User: A lysine on this target, a MarR-family transcriptional regulator from Halobacteroidaceae, is surrounded by acidic and hydrophobic side chains from a 66-residue minibinder.

The target is: MNDGVQEVEMLLRTISSKINKETKDNLSKFNLNKSRFFVLIIVSKYENITMGELKKEMHLACSSITNLVDKLEDDNLLKRSRSKEDRRVINLHLTEKGEELLESIMTFRCQYINQAIKKLDVTETLQLKDTLKKINQLLGESSC

The starting binder is: SVRDLIRSIYRQFLASKDKGEKSRLALELARIIIRAEGVDDDDDGDEEIDNIMWDALFYLPYEIRQ

Predicted complex (target, then binder):
């Protein structure tokens, strides 16, 4: 194994770690962890999802779901509403603040790496993308 | 083990070229990891599992927003 290959492996690992650390720090600024972020994603994905459906989707105990929803509602990121058809049914939806926050978080990882990529010329950026795409495809191919 | 299951599903997620299947696998990864780590784990020293979780979570919104 040559020094170039060892350096490529180290750089990929280091860059990924930097992105993930910044992602974690970004979420914590908004009082979010992985679990609370996942709830925002699910509620966004399934418009008017019920409390029962959220519990089923996440495969968590009722107390865990209630705790997650309570924290997000306290931060005004989502809210409960009772169904007009059956008041025992509680629907969930993102607030405007929750929708805006989710969008900003979802673009953050690209925005972070773009701080470096935008300093490259267009040719370097395209070559980087194409080379990484080729490597990814080759690693996905099982030997025949 | 739970870690071996997570790794197996992650390999399927990475190899998948179908957006619907990839989304389903991302959801499955997120569910299993949260069940294994707990909902209030803000400090996690397991870098491998964290990286898998971030890949899953950030894939889902990309597919949805299209």

How does the binder sit?

Expert: Its second and third helices flank that lysine, K34, and cover the target's F37, F38 and I41, with an acidic loop between them. All structures here are models, and the binding outcomes are predictions drawn from them. Each trial is compared with the template, the best design so far.

User: I'm worried I33N+F58M+P61F might wreck binding. Should I be?

Expert: No, it is predicted to enhance binding, and this becomes the template. Binder P61 touches only the target's I41 and M106, whereas F61 also reaches F37, L102 and I105. Binder M58 covers less than F58 but keeps the target's F37 and R109, and binder N33 newly touches K34. Fuller coverage of the hydrophobic patch may help, though no mutation is isolated.

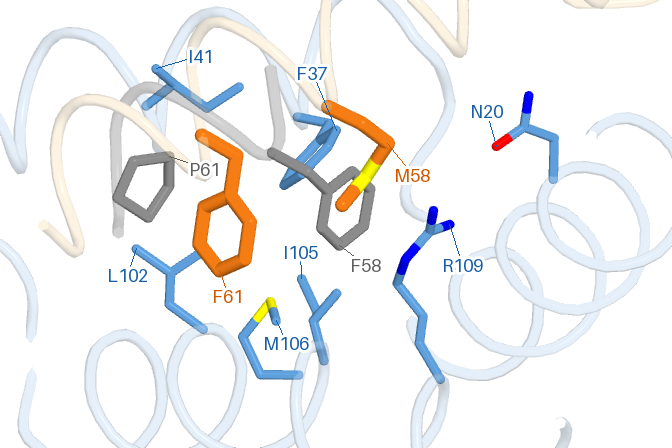
F58M+P61F near target F37, I41, L102, I105 and M106, with old side chains gray, new ones orange and target residues blue. Throughout, dashed lines are the polar contacts of just the one model drawn; the description keeps to bonds found in a majority of the models.

User: Is N33D+R35Q+Y62E tolerated without loss of affinity?

Expert: Yes, predicted affinity is about unchanged, so the template stays. Binder D33 forms a salt bridge with target K34, and Q35 hydrogen-bonds to the backbone of target H59. Binder E62 still touches target M106 but loses the tyrosine's hydrogen bond to R109. These polar exchanges may offset one another.

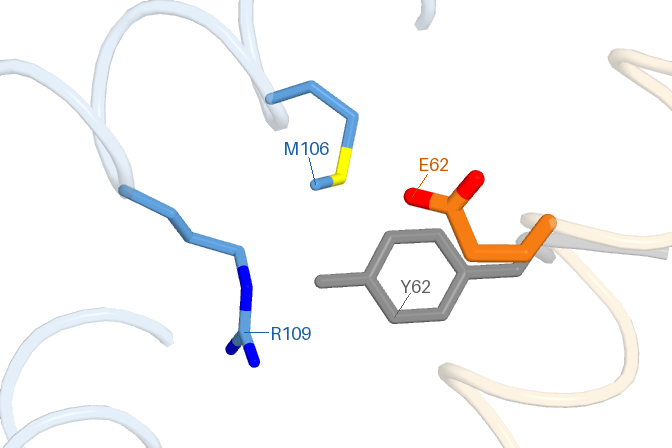
Y62E beside target M106 and R109.

User: What's the effect of N33W+D40W+M58N on binding?

Expert: Negative, and strongly so in the prediction. Binder W33 still touches target K34, but W40 loses the aspartate's salt bridge to target R36, and the neighboring V39 loses its hold on target N33 and L68. Binder N58 gives up the methionine's packing on target F37. Both a disturbed loop and lost hydrophobic contact could contribute.

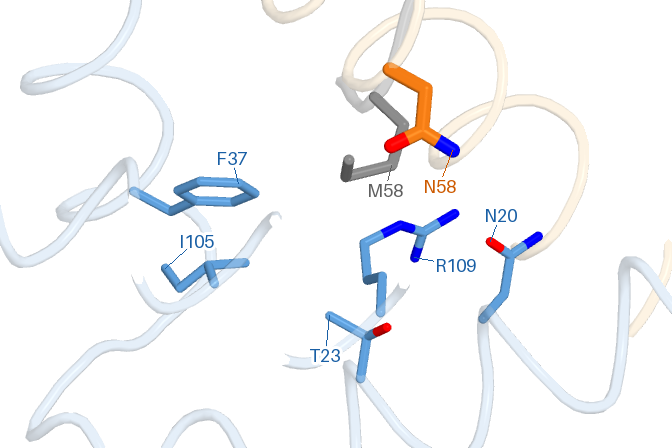
M58N near target N20, F37 and R109.

User: Should W54F+D55N+F61N be avoided?

Expert: Not necessarily; it's predicted to be neutral, and the template stands. Binder F54 keeps the tryptophan's contacts with target N20, K24, L27 and K34, losing F37, while N55 preserves a hydrogen bond to N20. Binder N61 sheds most of the phenylalanine's packing but hydrogen-bonds to the backbone of target L102. A ring at 61 is apparently not essential in this combination.

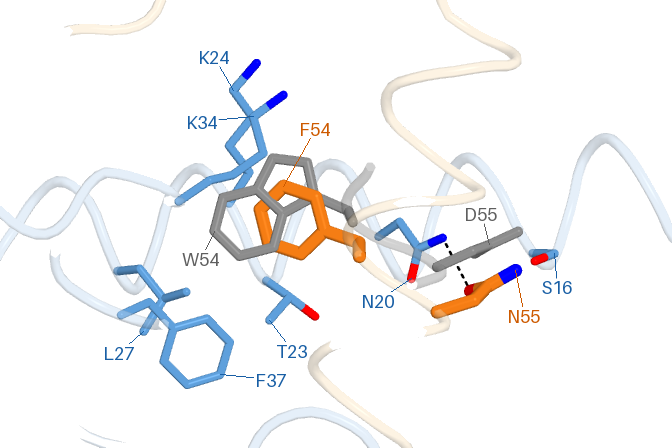
W54F+D55N near target N20, K24, L27, K34 and F37.

User: After R31L+R65Y, how well does this binder bind?

Expert: Probably far less well than before. Binder L31 still packs on target F38 and M58, but loses the arginine's contact with H59 and its hydrogen bond to the E57 backbone. Binder Y65 trades a salt bridge with target E103 for backbone hydrogen bonds and packing on M106. Binder I34 also slips off target S35 and L60. Either substitution could be responsible.

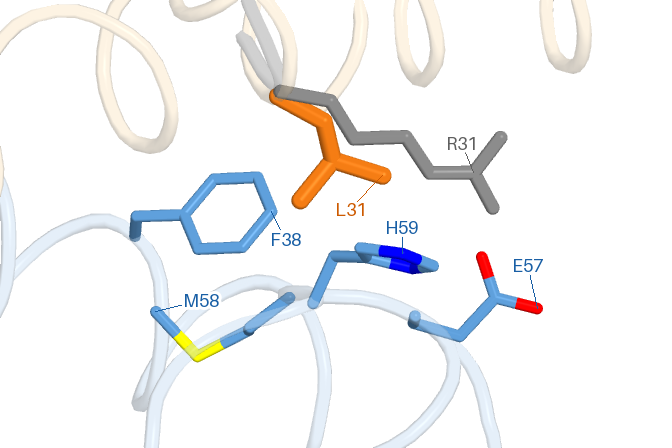
R31L beside target F38, E57, M58 and H59.

User: I'm worried K22Y+A30P might wreck binding. Should I be?

Expert: Yes, binding is predicted to worsen. Binder K22 only grazes target E141, and Y22 finds no lasting partner. Binder P30 touches target F38 as the alanine does, but proline lacks the backbone NH that a helix needs, so it may distort the second helix.

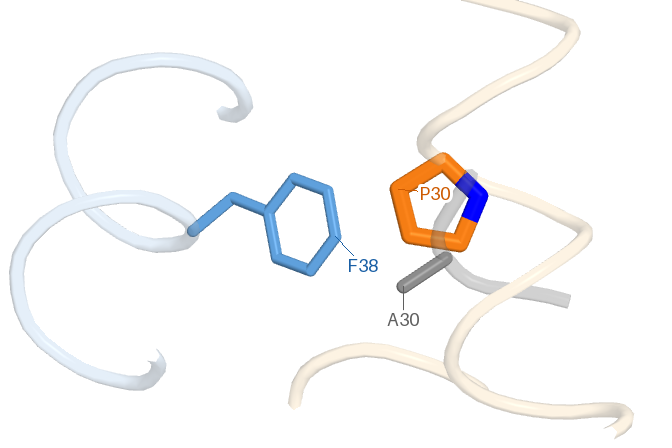
A30P beside target F38.

User: Is K22L+I34V+D55N tolerated without loss of affinity?

Expert: Yes, with computed affinity about level, so nothing carries forward. Binder V34 keeps the isoleucine's packing on target S35, F38 and L60 and adds M58, suggesting that a smaller branched side chain suffices. Binder L22 makes no stable contact, and N55 again holds target N20.

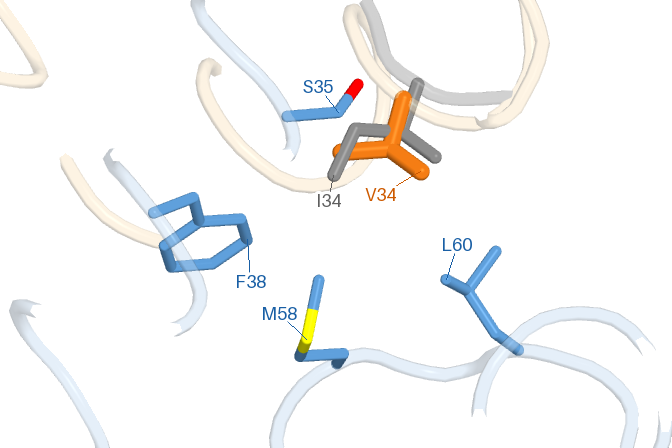
I34V among target S35, F38, M58 and L60.

User: What does L57H+F61M do to binding?

Expert: The prediction is negative. Binder L57 nestles among target K34, F37, F38 and I41, while the more polar histidine reaches only F37 and I41. Binder M61 keeps most of the phenylalanine's contacts, losing target I105. Since an earlier design tolerates asparagine at 61, L57H is the likelier cause.

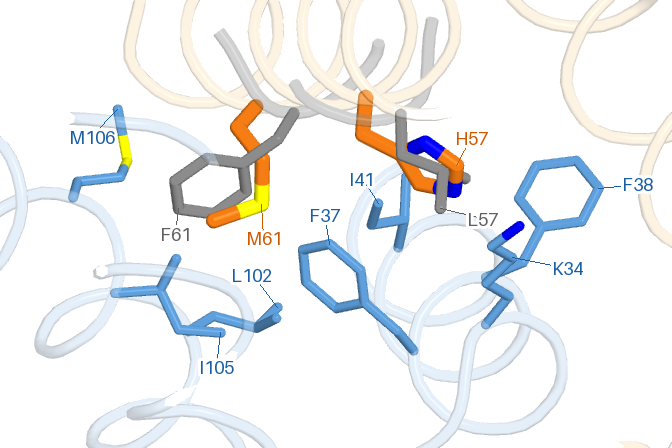
L57H+F61M near target K34, F37, F38, I41 and M106.

User: Should K19Y+M53D+I64D be avoided?

Expert: Not necessarily; modeled binding is about the same, and the template stays. Binder D53 still packs on target K34 and adds a salt bridge to it. Binder D64 keeps target K45 but loses I41, and Y19 loses only a glancing touch on C144. Nearby target lysines may make both acids acceptable.

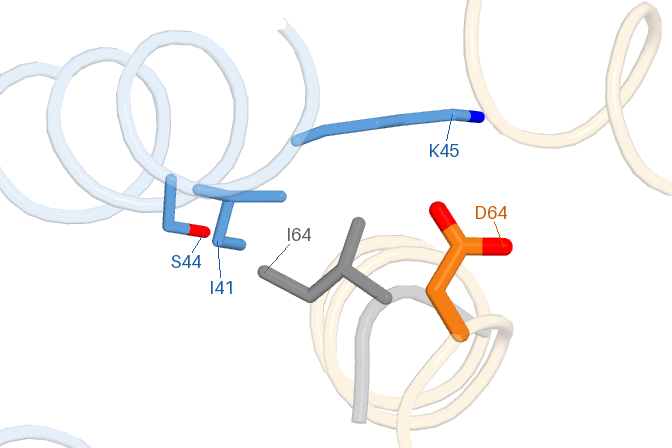
I64D near target I41, S44 and K45.

User: After A30G+L57M, how well does it bind?

Expert: Probably less well than before. Binder G30 hardly reaches target F38, which the alanine packs against, and glycine tends to destabilize helices. Binder M57 keeps the leucine's partners, though its flexible chain may fit less snugly. The binder's E37 and D42 also lose their salt bridges to target K34.

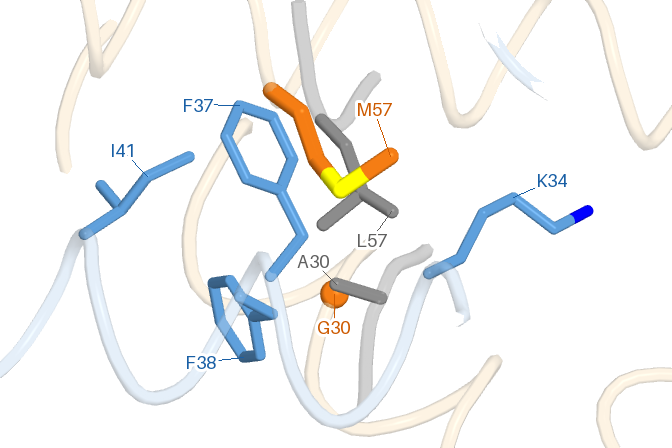
A30G+L57M near target K34, F37, F38 and I41.

User: Could A30V+D55N wreck binding?

Expert: No, it is expected to enhance binding, and this is the new template. Binder V30 brings a larger hydrophobic side chain to target F38, which binder L60 now also touches, although R31 no longer does. Binder N55 keeps the hydrogen bond to target N20. D55N also appears in two neutral trials, which points to the valine without proving it.

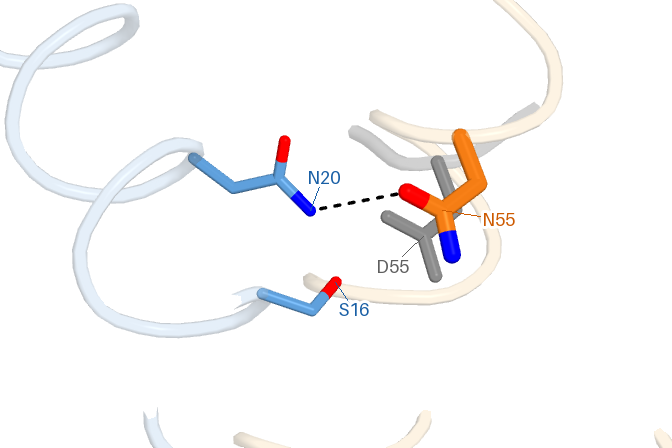
D55N near target S16 and N20.

User: Is E47D+L57M+M58F tolerated without loss of affinity?

Expert: No, predicted affinity falls. Binder D47 loses only a faint touch on target S17, while M57 adds target I41 and F58 adds T23. Binder L60 leaves target F38, but the contacts offer no clear explanation. L57M is shared with another weaker design, so its shape may be at fault.

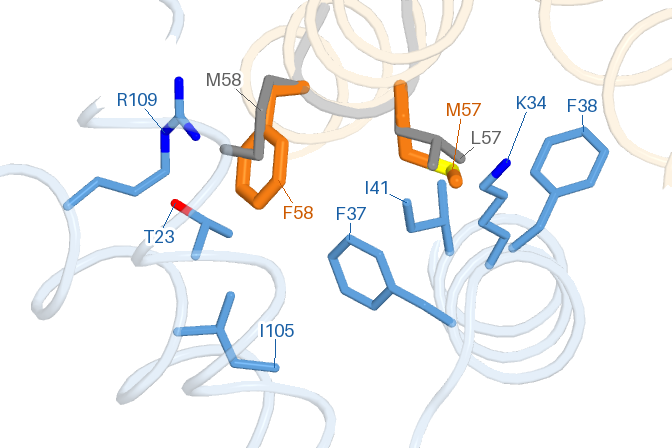
L57M+M58F near target T23, K34, F37, F38 and I41.

User: What's the effect of E47Q+M58N?

Expert: Negative, as modeled. Binder Q47 grazes target S17 just as the glutamate does. Binder N58 gains a hydrogen bond to target N20 but abandons the methionine's packing on F37, I105 and R109. That lost packing is the likely cost, consistent with the earlier M58N trial.

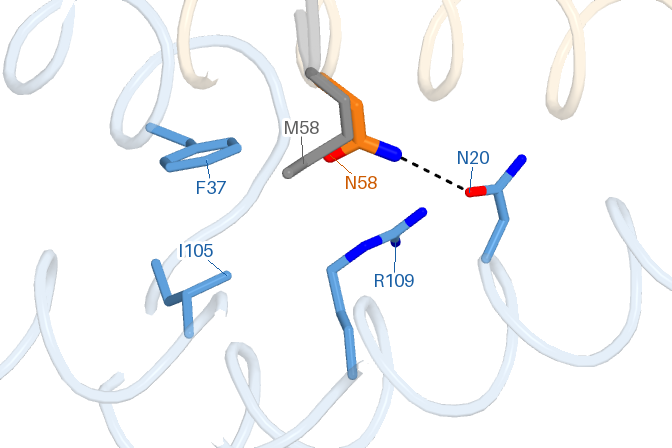
M58N near target N20, F37, I105 and R109.

User: Should D40L+M53D be avoided?

Expert: Yes, predicted binding drops sharply. In this template, binder D40 forms a salt bridge with target K71, whereas L40 has no steady partner. As with D40W, binder V39 loses target N33 and L68. Binder D53 again pairs with target K34, as it does in a neutral trial, so suspicion falls on a hydrophobic residue at 40 unsettling the loop.

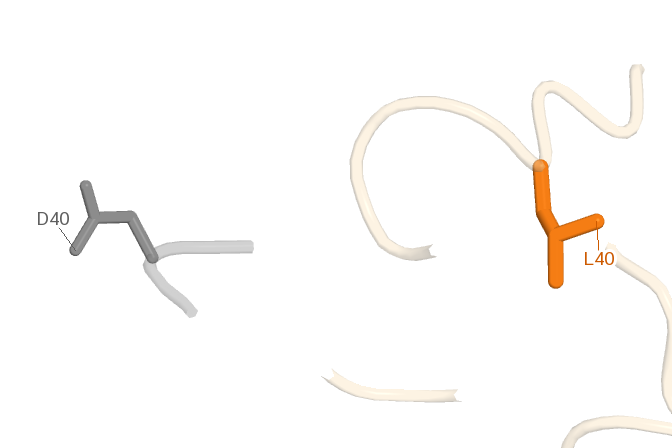
D40L, with the old binder laid onto the new pose and no target residue close enough to draw.

User: After L57D+I64Q, how well does the binder bind?

Expert: Probably far less well; the model cannot place it with confidence, so new contacts can't be read. In the template, binder L57 packs on target K34, F37 and F38, and I64 on I41 and K45. Aspartate at 64 is tolerated in an earlier combination, so putting a charge against the phenylalanines at 57 is the likelier problem.

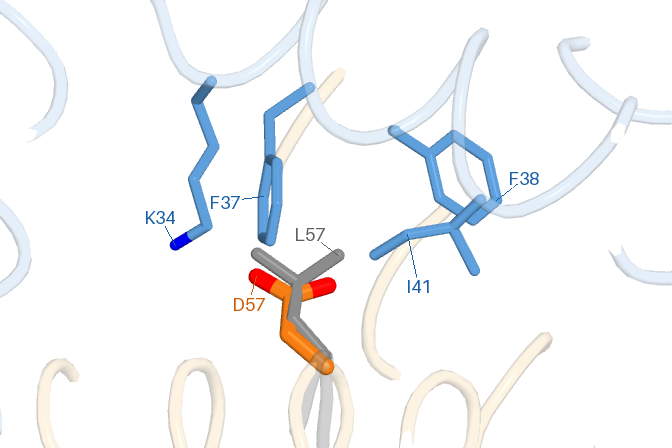
L57D near target K34, F37, F38 and I41.

User: I'm worried about R31W+N51Y+R65N. Should I be?

Expert: No, it seems to leave predicted binding alone, and the template stays. Binder W31 loses the hydrogen bond to target E57 but, unlike L31, keeps both M58 and H59. Binder Y51 trades a hydrogen bond with target N20 for packing on R13, and N65 trades the E103 salt bridge for contact with M106. Neither arginine appears indispensable, so their lost polar bonds alone don't explain the R31L+R65Y result.

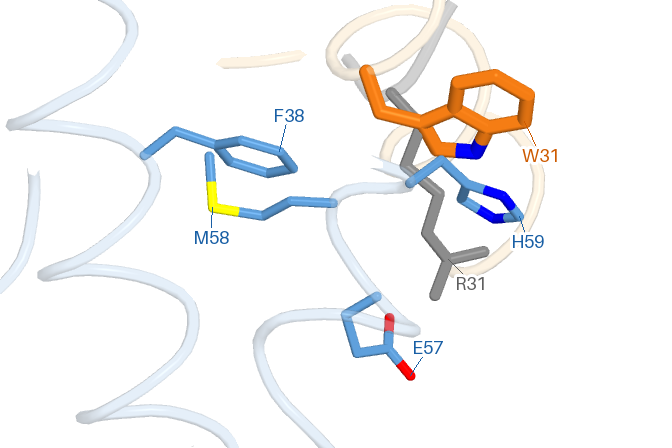
R31W near target F38, E57, M58 and H59.

User: Which design comes out best overall?

Expert: The one carrying A30V+I33N+D55N+F58M+P61F. It is predicted to bind better than the start, with a confidently modeled interface.

Its sequence is: SVRDLIRSIYRQFLASKDKGEKSRLALELVRINIRAEGVDDDDDGDEEIDNIMWNALMYLFYEIRQ

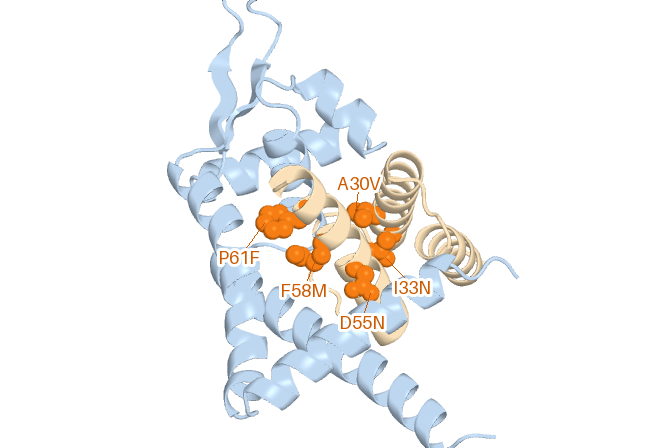
The final complex, with the target pale blue, the binder pale orange and side chains that differ from the start as orange spheres.

User: What does this target want from a binder?

Expert: The predictions favor hydrophobic coverage of the target's F37 and F38. On the binder, that means leucine at 57, valine at 30, isoleucine or valine at 34, methionine at 58 and an aromatic at 54. Phenylalanine at 61 extends the coverage toward target L102, I105 and M106, though it appears replaceable.

Around that core, they favor the binder's acidic E37 and D50 at target K34, aspartate at loop position 40, and a hydrogen-bonding residue at 55 for target N20. Position 31 seems to suit a long or large side chain that reaches target H59.

They disfavor designs with proline or glycine at binder position 30, tryptophan or leucine at 40, histidine, methionine or aspartate at 57, asparagine at 58, or the pair R31L+R65Y. Every mutation comes in a combination, so each single-position preference remains an inference.